Single changes in a minibinder against a SprT-like domain-containing protein

The site posed a problem of mixed chemistry. Its helices, strands and loops placed tyrosines and histidines among lysines and small polar residues, so a binder had to cover ring surfaces while accommodating charges and hydrogen-bonding groups. The target was a SprT-like domain-containing protein from Planctomycetota, possibly a single domain of it, and the binder was a 93-residue miniprotein.

Target sequence: MTWQQSKNKAVYKKSNSIKDTLFKPNKTTMMYAKRLLISADAAERQVLGQKLLNEISQSLSIPPPQLNVYDKRQNHSLKDGKLMKKTYGTYKAGNITINNKTAIRQTVVAPKTFLDTLIHEFMHHYDYEVLKLPSSLHTAGFYYRLGDIMKKLIR

Starting binder: MKNYKLVAKVHKEINEDGEPWYKQKLGIYDLEKKEFVELSKPFKVWPSDVVEVAVQFLYGNLPDVDEDDDIDFYLGDNPKPYTKEQMKKLLKQ

Modelled complex:
Amino acid sequence: MTWQQSKNKAVYKKSNSIKDTLFKPNKTTMMYAKRLLISADAAERQVLGQKLLNEISQSLSIPPPQLNVYDKRQNHSLKDGKLMKKTYGTYKAGNITINNKTAIRQTVVAPKTFLDTLIHEFMHHYDYEVLKLPSSLHTAGFYYRLGDIMKKLIR
Amino acid sequence: MKNYKLVAKVHKEINEDGEPWYKQKLGIYDLEKKEFVELSKPFKVWPSDVVEVAVQFLYGNLPDVDEDDDIDFYLGDNPKPYTKEQMKKLLKQ
């Protein structure tokens, strides 16, 4: 085990030890989540998504991330015409980007998929701002916390 | 010589866009008692993270376990496990 693997091990352990979030849902967060679950338009999703993130962030006393939703296909790579990789959304330094069309069929991303992607990228923000992790790794703990916020949004 | 196998139980699901995601449960199989010992509850995971999450969880939560210890990946009801490398190849397609 290298020293780099040892550093990541400490981050993995902390991330895996925290299965719930401090998020407390309210009528406003649940309302925005419900509207997103019937949404399709990129501009509408950017407005509603930003409002949801603002409410969640206020509840957590952290600065909200900036959301950009674009009316274009998801980034992807192909091999022999088959999908090898695609990116649902990205998070970098408080900025979340989501492309509103599927990679191959270029259809509008389904509402449940959009909300899941939005909260997935927000969870990176949570790891940095609330948990003060030096990196936001995709751990079992990360996915537990993602499930915790989703459950609280869709009561 | 260890008296257990590292196990990842993986179940494929299809989202509303017709694209896969996975439900994963992690643990060990006790070779003497012939029973699965759960170390995690089921959790949702993106395809690209299935192997990495299993590796960092199992190697990080068990004493004297490292990359030399194989993880048996069981996909759905298939009784024959995939190796870590086979699972990586499967999920990149």

All structures and binding outcomes below were predicted by computer, and none was measured. In the starting model, binder strand 4, the following loop and helix 1 lay against target H138, T139, A140, Y143 and Y144. Binder D17 and E19 reached a second patch that included target K86, A110 and T113. Each mutant carried one binder change and was compared with the current lead, initially the starting design.

1. V45S, in strand 4 of the binder, was predicted to weaken binding. Valine had packed on target Y143, and serine still touched that ring, but with a smaller, polar side chain that probably covered it less well. Binder K44 also lost its salt bridge with target D116, while binder K41 gained packing on target K19 and Y144. Valine was retained.

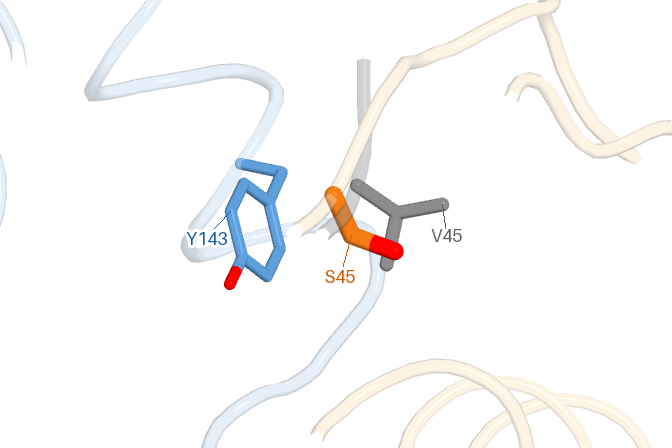
V45S beside target Y143, with the old side chain in gray, the new one in orange and target residues in blue. In every panel, a dashed line is a polar contact in that particular model; only those that persist from model to model count as bonds in the text.

2. The V55I mutant, altered in helix 1, was expected to bind more strongly than the current lead. Neither side chain made steady contact with the target. Elsewhere, binder E67 gained packing on target T2, and binder K44 came near the like charge of target K112. These contacts did not clearly explain the gain, which may have arisen from packing within the binder. V55I was carried forward.

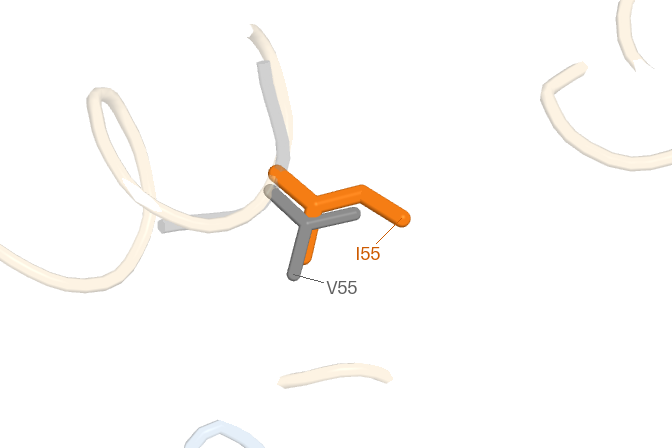
V55I, with no target residue near enough to be drawn.

3. For the loop change E67T, the computed verdict was destabilizing for binding. Glutamate had rested on target T2, whereas threonine rested on M1. The shorter side chain thus still reached the target's N-terminal end, but the negative charge was gone, which may have mattered against a lysine-rich target. The current lead stood.

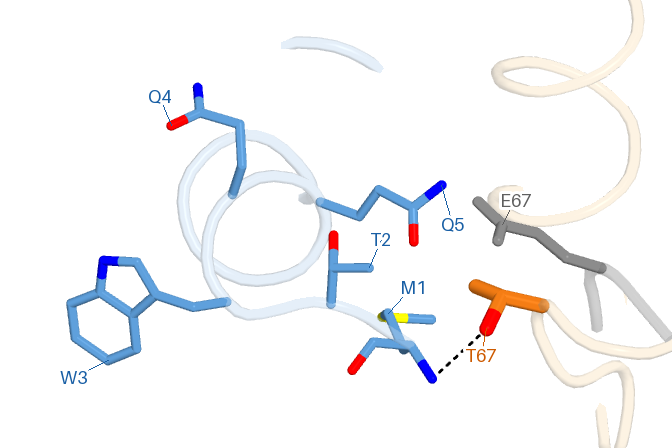
E67T near target M1, T2, W3, Q4 and Q5.

4. K92R, in a loop near the binder's C-terminus, left predicted binding about as it was. Lysine had only grazed target M84, and arginine found no steady partner. Binder E67 also lost its packing on target T2. Exchanging one positive side chain for another at the rim appeared to matter little, and the change was not kept.

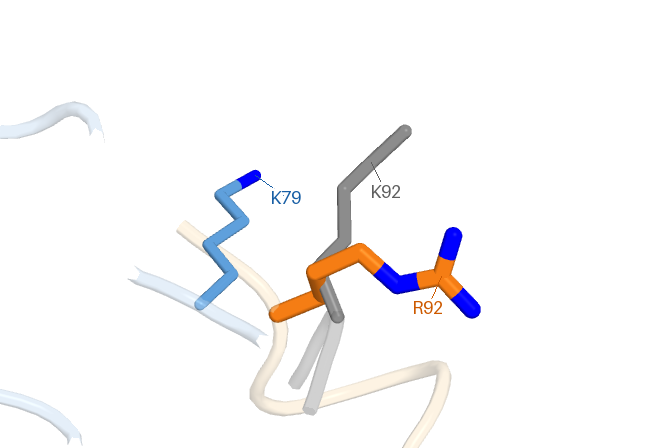
K92R near target K79.

5. For V53T, in helix 1, binding was expected to be on par with that of the current lead. Threonine packed on target T139, A140 and Y143 just as valine had, and binder S40 gained a hydrogen bond to target Y144. The two side chains have nearly the same branched shape, which suggested that this spot could accept a hydroxyl if the fit was preserved. Valine stayed.

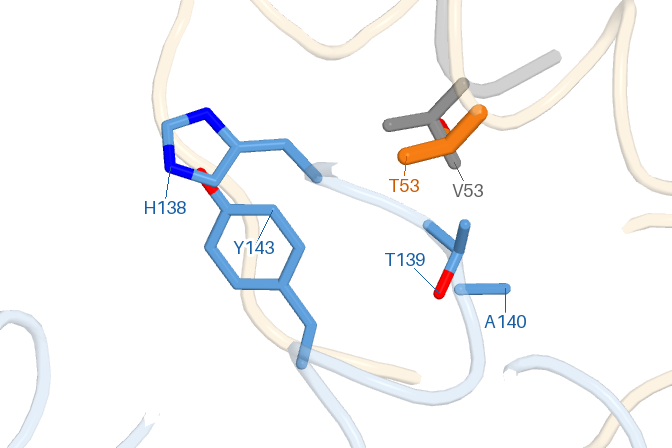
V53T among target H138, T139, A140 and Y143.

6. The helix 1 change D49V was computed to be severely destabilizing for binding. Aspartate had packed on target H138 and Y143 and formed hydrogen bonds with both. With valine, no reliable bound arrangement emerged, so its contacts could not be assessed. A valine side chain cannot accept hydrogen bonds, and the likely inference was that those bonds helped anchor the interface. The change was dropped.

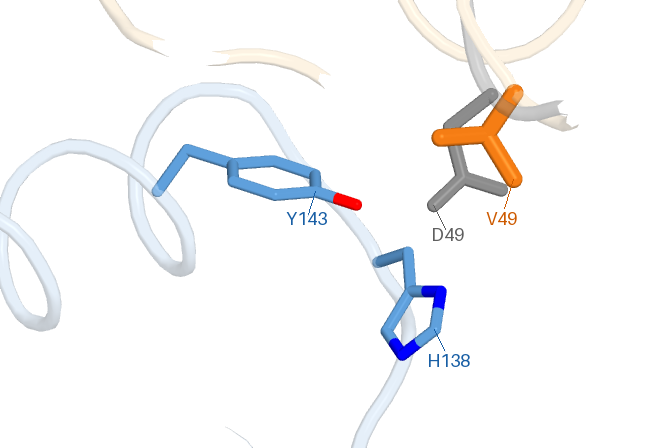
D49V laid onto the earlier design's pose, with target H138 and Y143.

7. D17Y, in a binder loop, greatly weakened predicted binding. Aspartate had packed on target T102, V109 and A110, with hydrogen bonds to the A110 backbone and to T113. Tyrosine lost those bonds and lay on A110, P111 and K112, and the binder shifted. Binder E19 traded its salt bridge with target K86 for a hydrogen bond to T113, and binder F43 lost packing on target Y143. The ring was probably too bulky for a niche suited to a compact acceptor, and aspartate was kept.

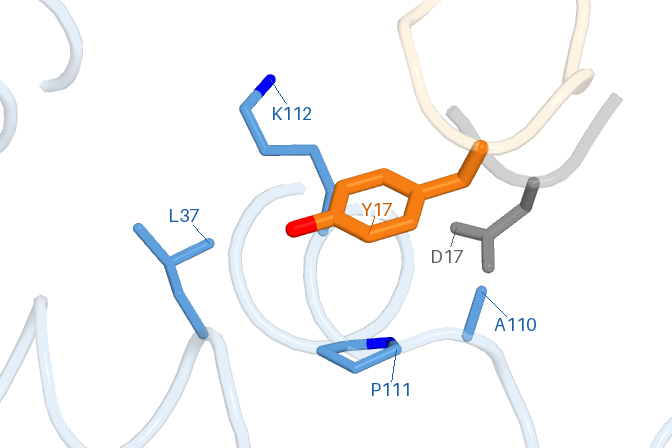
D17Y with target L37, A110, P111 and K112, the old binder laid onto the new pose.

8. The E67R mutant was expected to bind more weakly than the current lead. Glutamate's packing on target T2 disappeared, and arginine made no lasting contact. That packing had also vanished in K92R without evident cost, so loss of the acidic group was the more plausible link between E67R and E67T, although no salt bridge supported this reading. Glutamate remained.

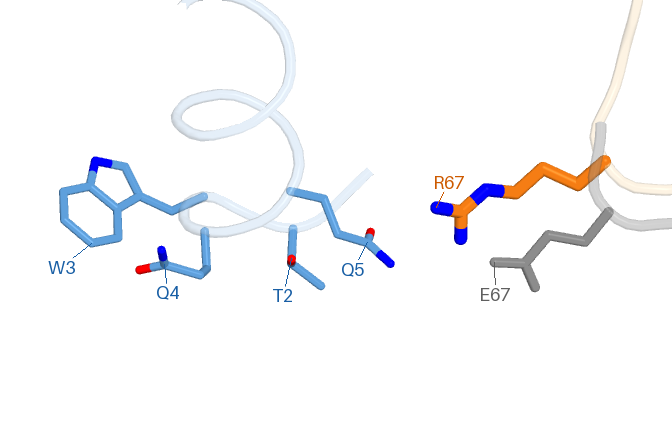
E67R near target T2, W3, Q4 and Q5.

9. With I55M, the predicted effect on binding was destabilizing. Isoleucine had no steady target contact, methionine merely brushed target W3, and binder E67 lost its packing on target T2. The contacts gave little explanation. Since isoleucine was favored over both the smaller valine and the unbranched methionine, its particular shape may have supported helix 1 best, and it was retained.

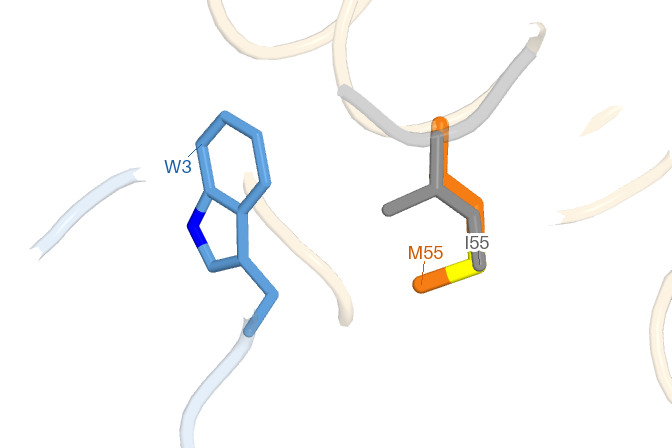
I55M beside target W3.

10. Q56S, in helix 1, left predicted binding essentially unchanged. Glutamine had packed on target Y12 and T139 and formed a hydrogen bond with N16. Serine kept the packing and bonded to N16 through the backbone. Binder W46, E52 and I55 gained packing on target T117, H138 and Y12, respectively, while binder E67 left target T2. The long amide therefore seemed dispensable, but serine was not adopted.

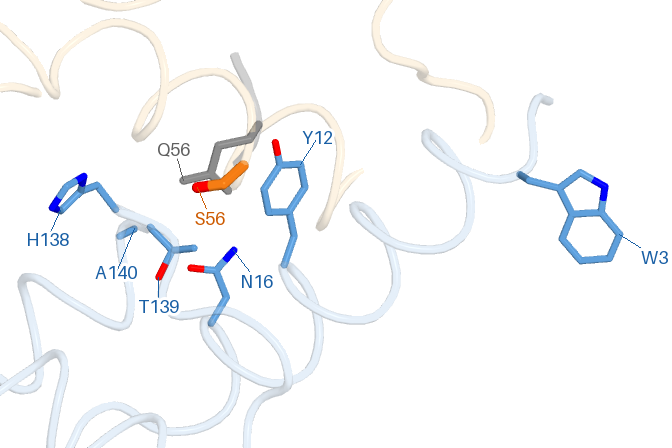
Q56S with target W3, Y12, N16, H138, T139 and A140.

11. For Q56T, binding was expected to be stronger than that of the current lead. Like serine, threonine kept the packing on target Y12 and T139 and made a backbone hydrogen bond to N16. Binder E52 gained a hydrogen bond to the target H138 backbone, and binder W46 and E19 gained packing on target T117 and K86, respectively. Binder K44 moved away from the like charge of target K112, and binder E67 left target T2. A short side chain may have let the helix settle, with threonine's methyl group filling space that serine left open. Q56T joined V55I in the current lead.

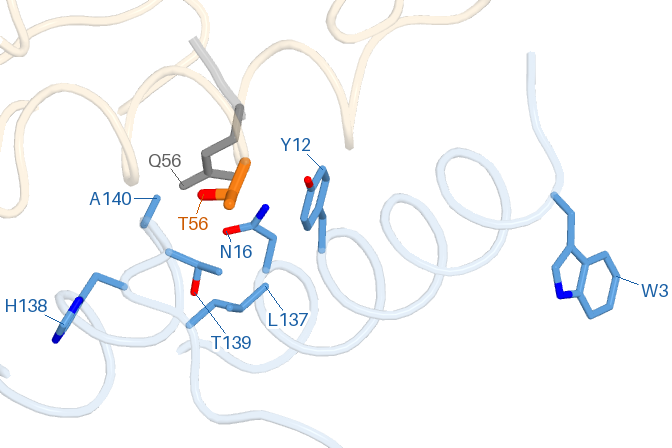
Q56T with target W3, Y12, N16, L137, H138, T139 and A140.

12. The helix 1 change G60S was computed to destabilize binding. Glycine had lightly touched target K9, Y12 and K13, and serine added only a similarly faint contact with N16. Binder E52 lost its hydrogen bonds to target H138 and binder W46 lost target T117, although binder K92 gained packing on target M84. Even a small side chain may have disturbed the seating of the helix, and glycine was kept.

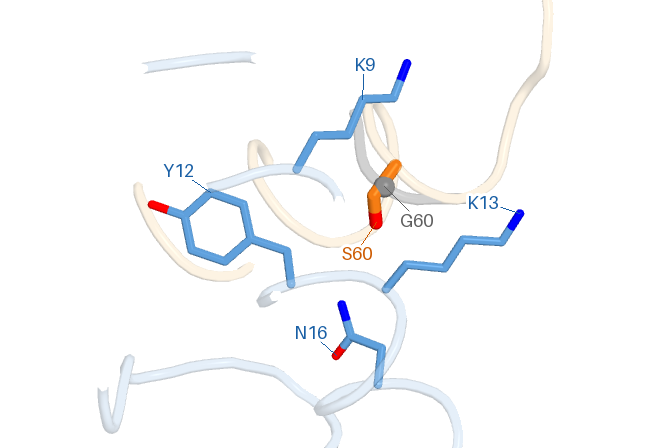
G60S facing target K9, Y12, K13 and N16.

13. W46Y, in the loop after strand 4, sharply weakened predicted binding. Tryptophan had packed on target Y88, T117 and H120, with a backbone hydrogen bond to Y143. Tyrosine preserved all of these except the T117 contact. The penalty was large for so modest a difference, suggesting that the broad indole filled this space in a way that a single ring could not. Tryptophan stayed.

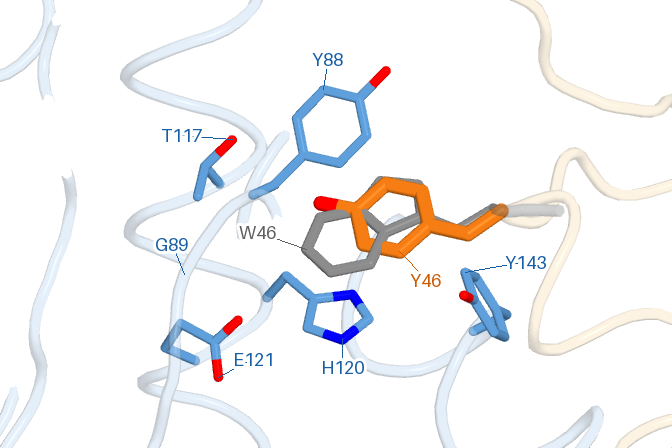
W46Y among target Y88, G89, T117, H120, E121 and Y143.

14. The V53I mutant was expected to bind less well than the current lead. Isoleucine still packed on target H138, T139, A140 and Y143, but valine's backbone-to-backbone hydrogen bond with H138 was lost and the binder shifted. Binder W46 lost its hold on target T117 and Y143, and binder E52 lost its bond to the H138 backbone. New contacts, including a salt bridge from binder K44 to target D116, did not compensate. Given the tolerance of threonine, size appeared more limiting here than polarity, and valine was retained.

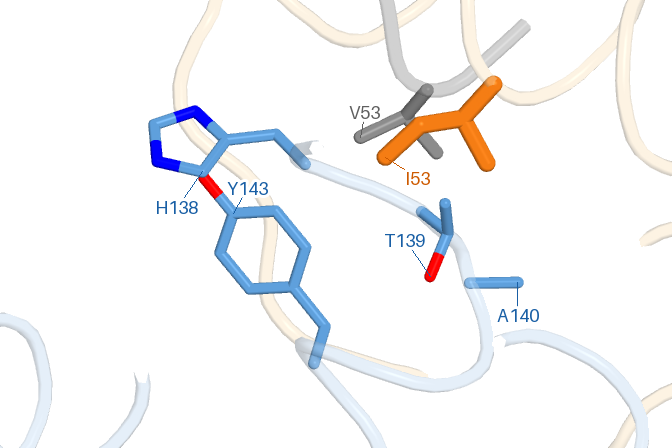
V53I among target H138, T139, A140 and Y143.

15. For the loop change L62F, the computed verdict was neutral for binding. Leucine's backbone had formed a hydrogen bond with target K9, whereas phenylalanine had no steady contact. Binder E52 exchanged its hydrogen bonds to target H138 for one to Y12 and packing on M1. Binder W46 lost target T117, and binder S40 gained packing on target Y144. These E52 and W46 contacts were thus apparently replaceable, so their loss alone was unlikely to explain the earlier penalties. The change was not kept.

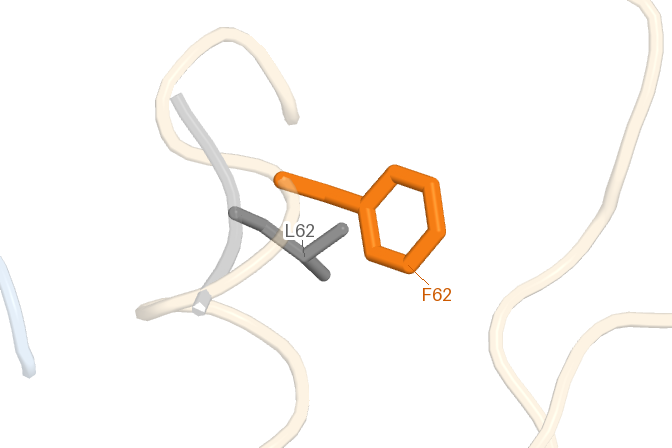
L62F, with no target residue near enough to be drawn.

16. F43M, in strand 4, was predicted to strengthen binding. Phenylalanine had packed on target A140 and Y144. Methionine kept both and also reached Y143, with no other contacts altered. Its flexible, nonpolar chain probably followed the surface between the tyrosines better than a rigid ring did. F43M was added to the current lead.

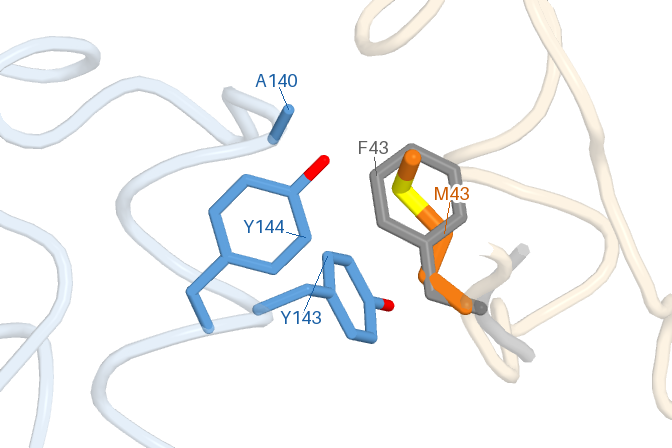
F43M against target A140, Y143 and Y144.

17. For D49Y, binding was expected to be far weaker than that of the current lead. Tyrosine packed on target H120 and H138 but lost aspartate's hydrogen bonds to H138 and Y143. Binder W46 also lost its backbone bond to target Y143, and binder V53 lost packing on target T139 and A140. Together with D49V, this suggested that the position needed a compact hydrogen-bond acceptor, for which neither nonpolar nor aromatic packing could substitute. Aspartate was retained.

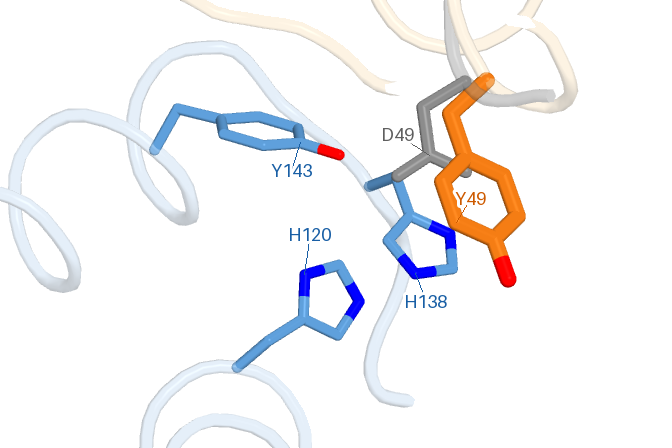
D49Y with target H120, H138 and Y143.

The best design overall was F43M/V55I/Q56T. It had a confidently modelled interface and was predicted to bind far better than the starting design.

Final binder: MKNYKLVAKVHKEINEDGEPWYKQKLGIYDLEKKEFVELSKPMKVWPSDVVEVAITFLYGNLPDVDEDDDIDFYLGDNPKPYTKEQMKKLLKQ

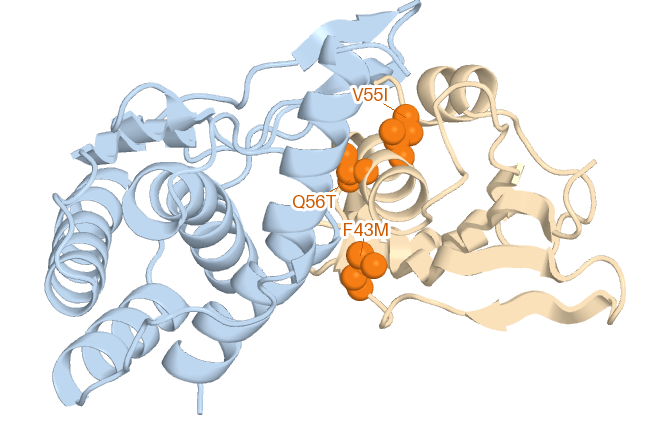
The whole final complex, with the target in pale blue, the binder in pale orange and side chains that differ from the start as orange spheres.

The predictions favored a binder built around D17, W46 and D49, where every replacement carried a large penalty. Aspartate suited both polar anchors, with D49 bonding to target H138 and Y143, and D17 to target T113 and the A110 backbone. Position 46 called for a broad aromatic side chain against target Y88, T117 and H120.

Around these anchors, the predictions favored close fit: flexible methionine at binder position 43 and nonpolar valine at 45 against target Y143, a valine-sized side chain at 53, threonine at 56 against target Y12 and T139, and glycine at 60. Isoleucine at 55 and glutamate at 67 were preferred for reasons the contacts left unclear, while positions 62 and 92 tolerated the changes tried. The changes to avoid were those that removed either aspartate, shrank the tryptophan, made position 45 small and polar, took the acid from 67, or added bulk at 53 or 60, where helix 1 met the target.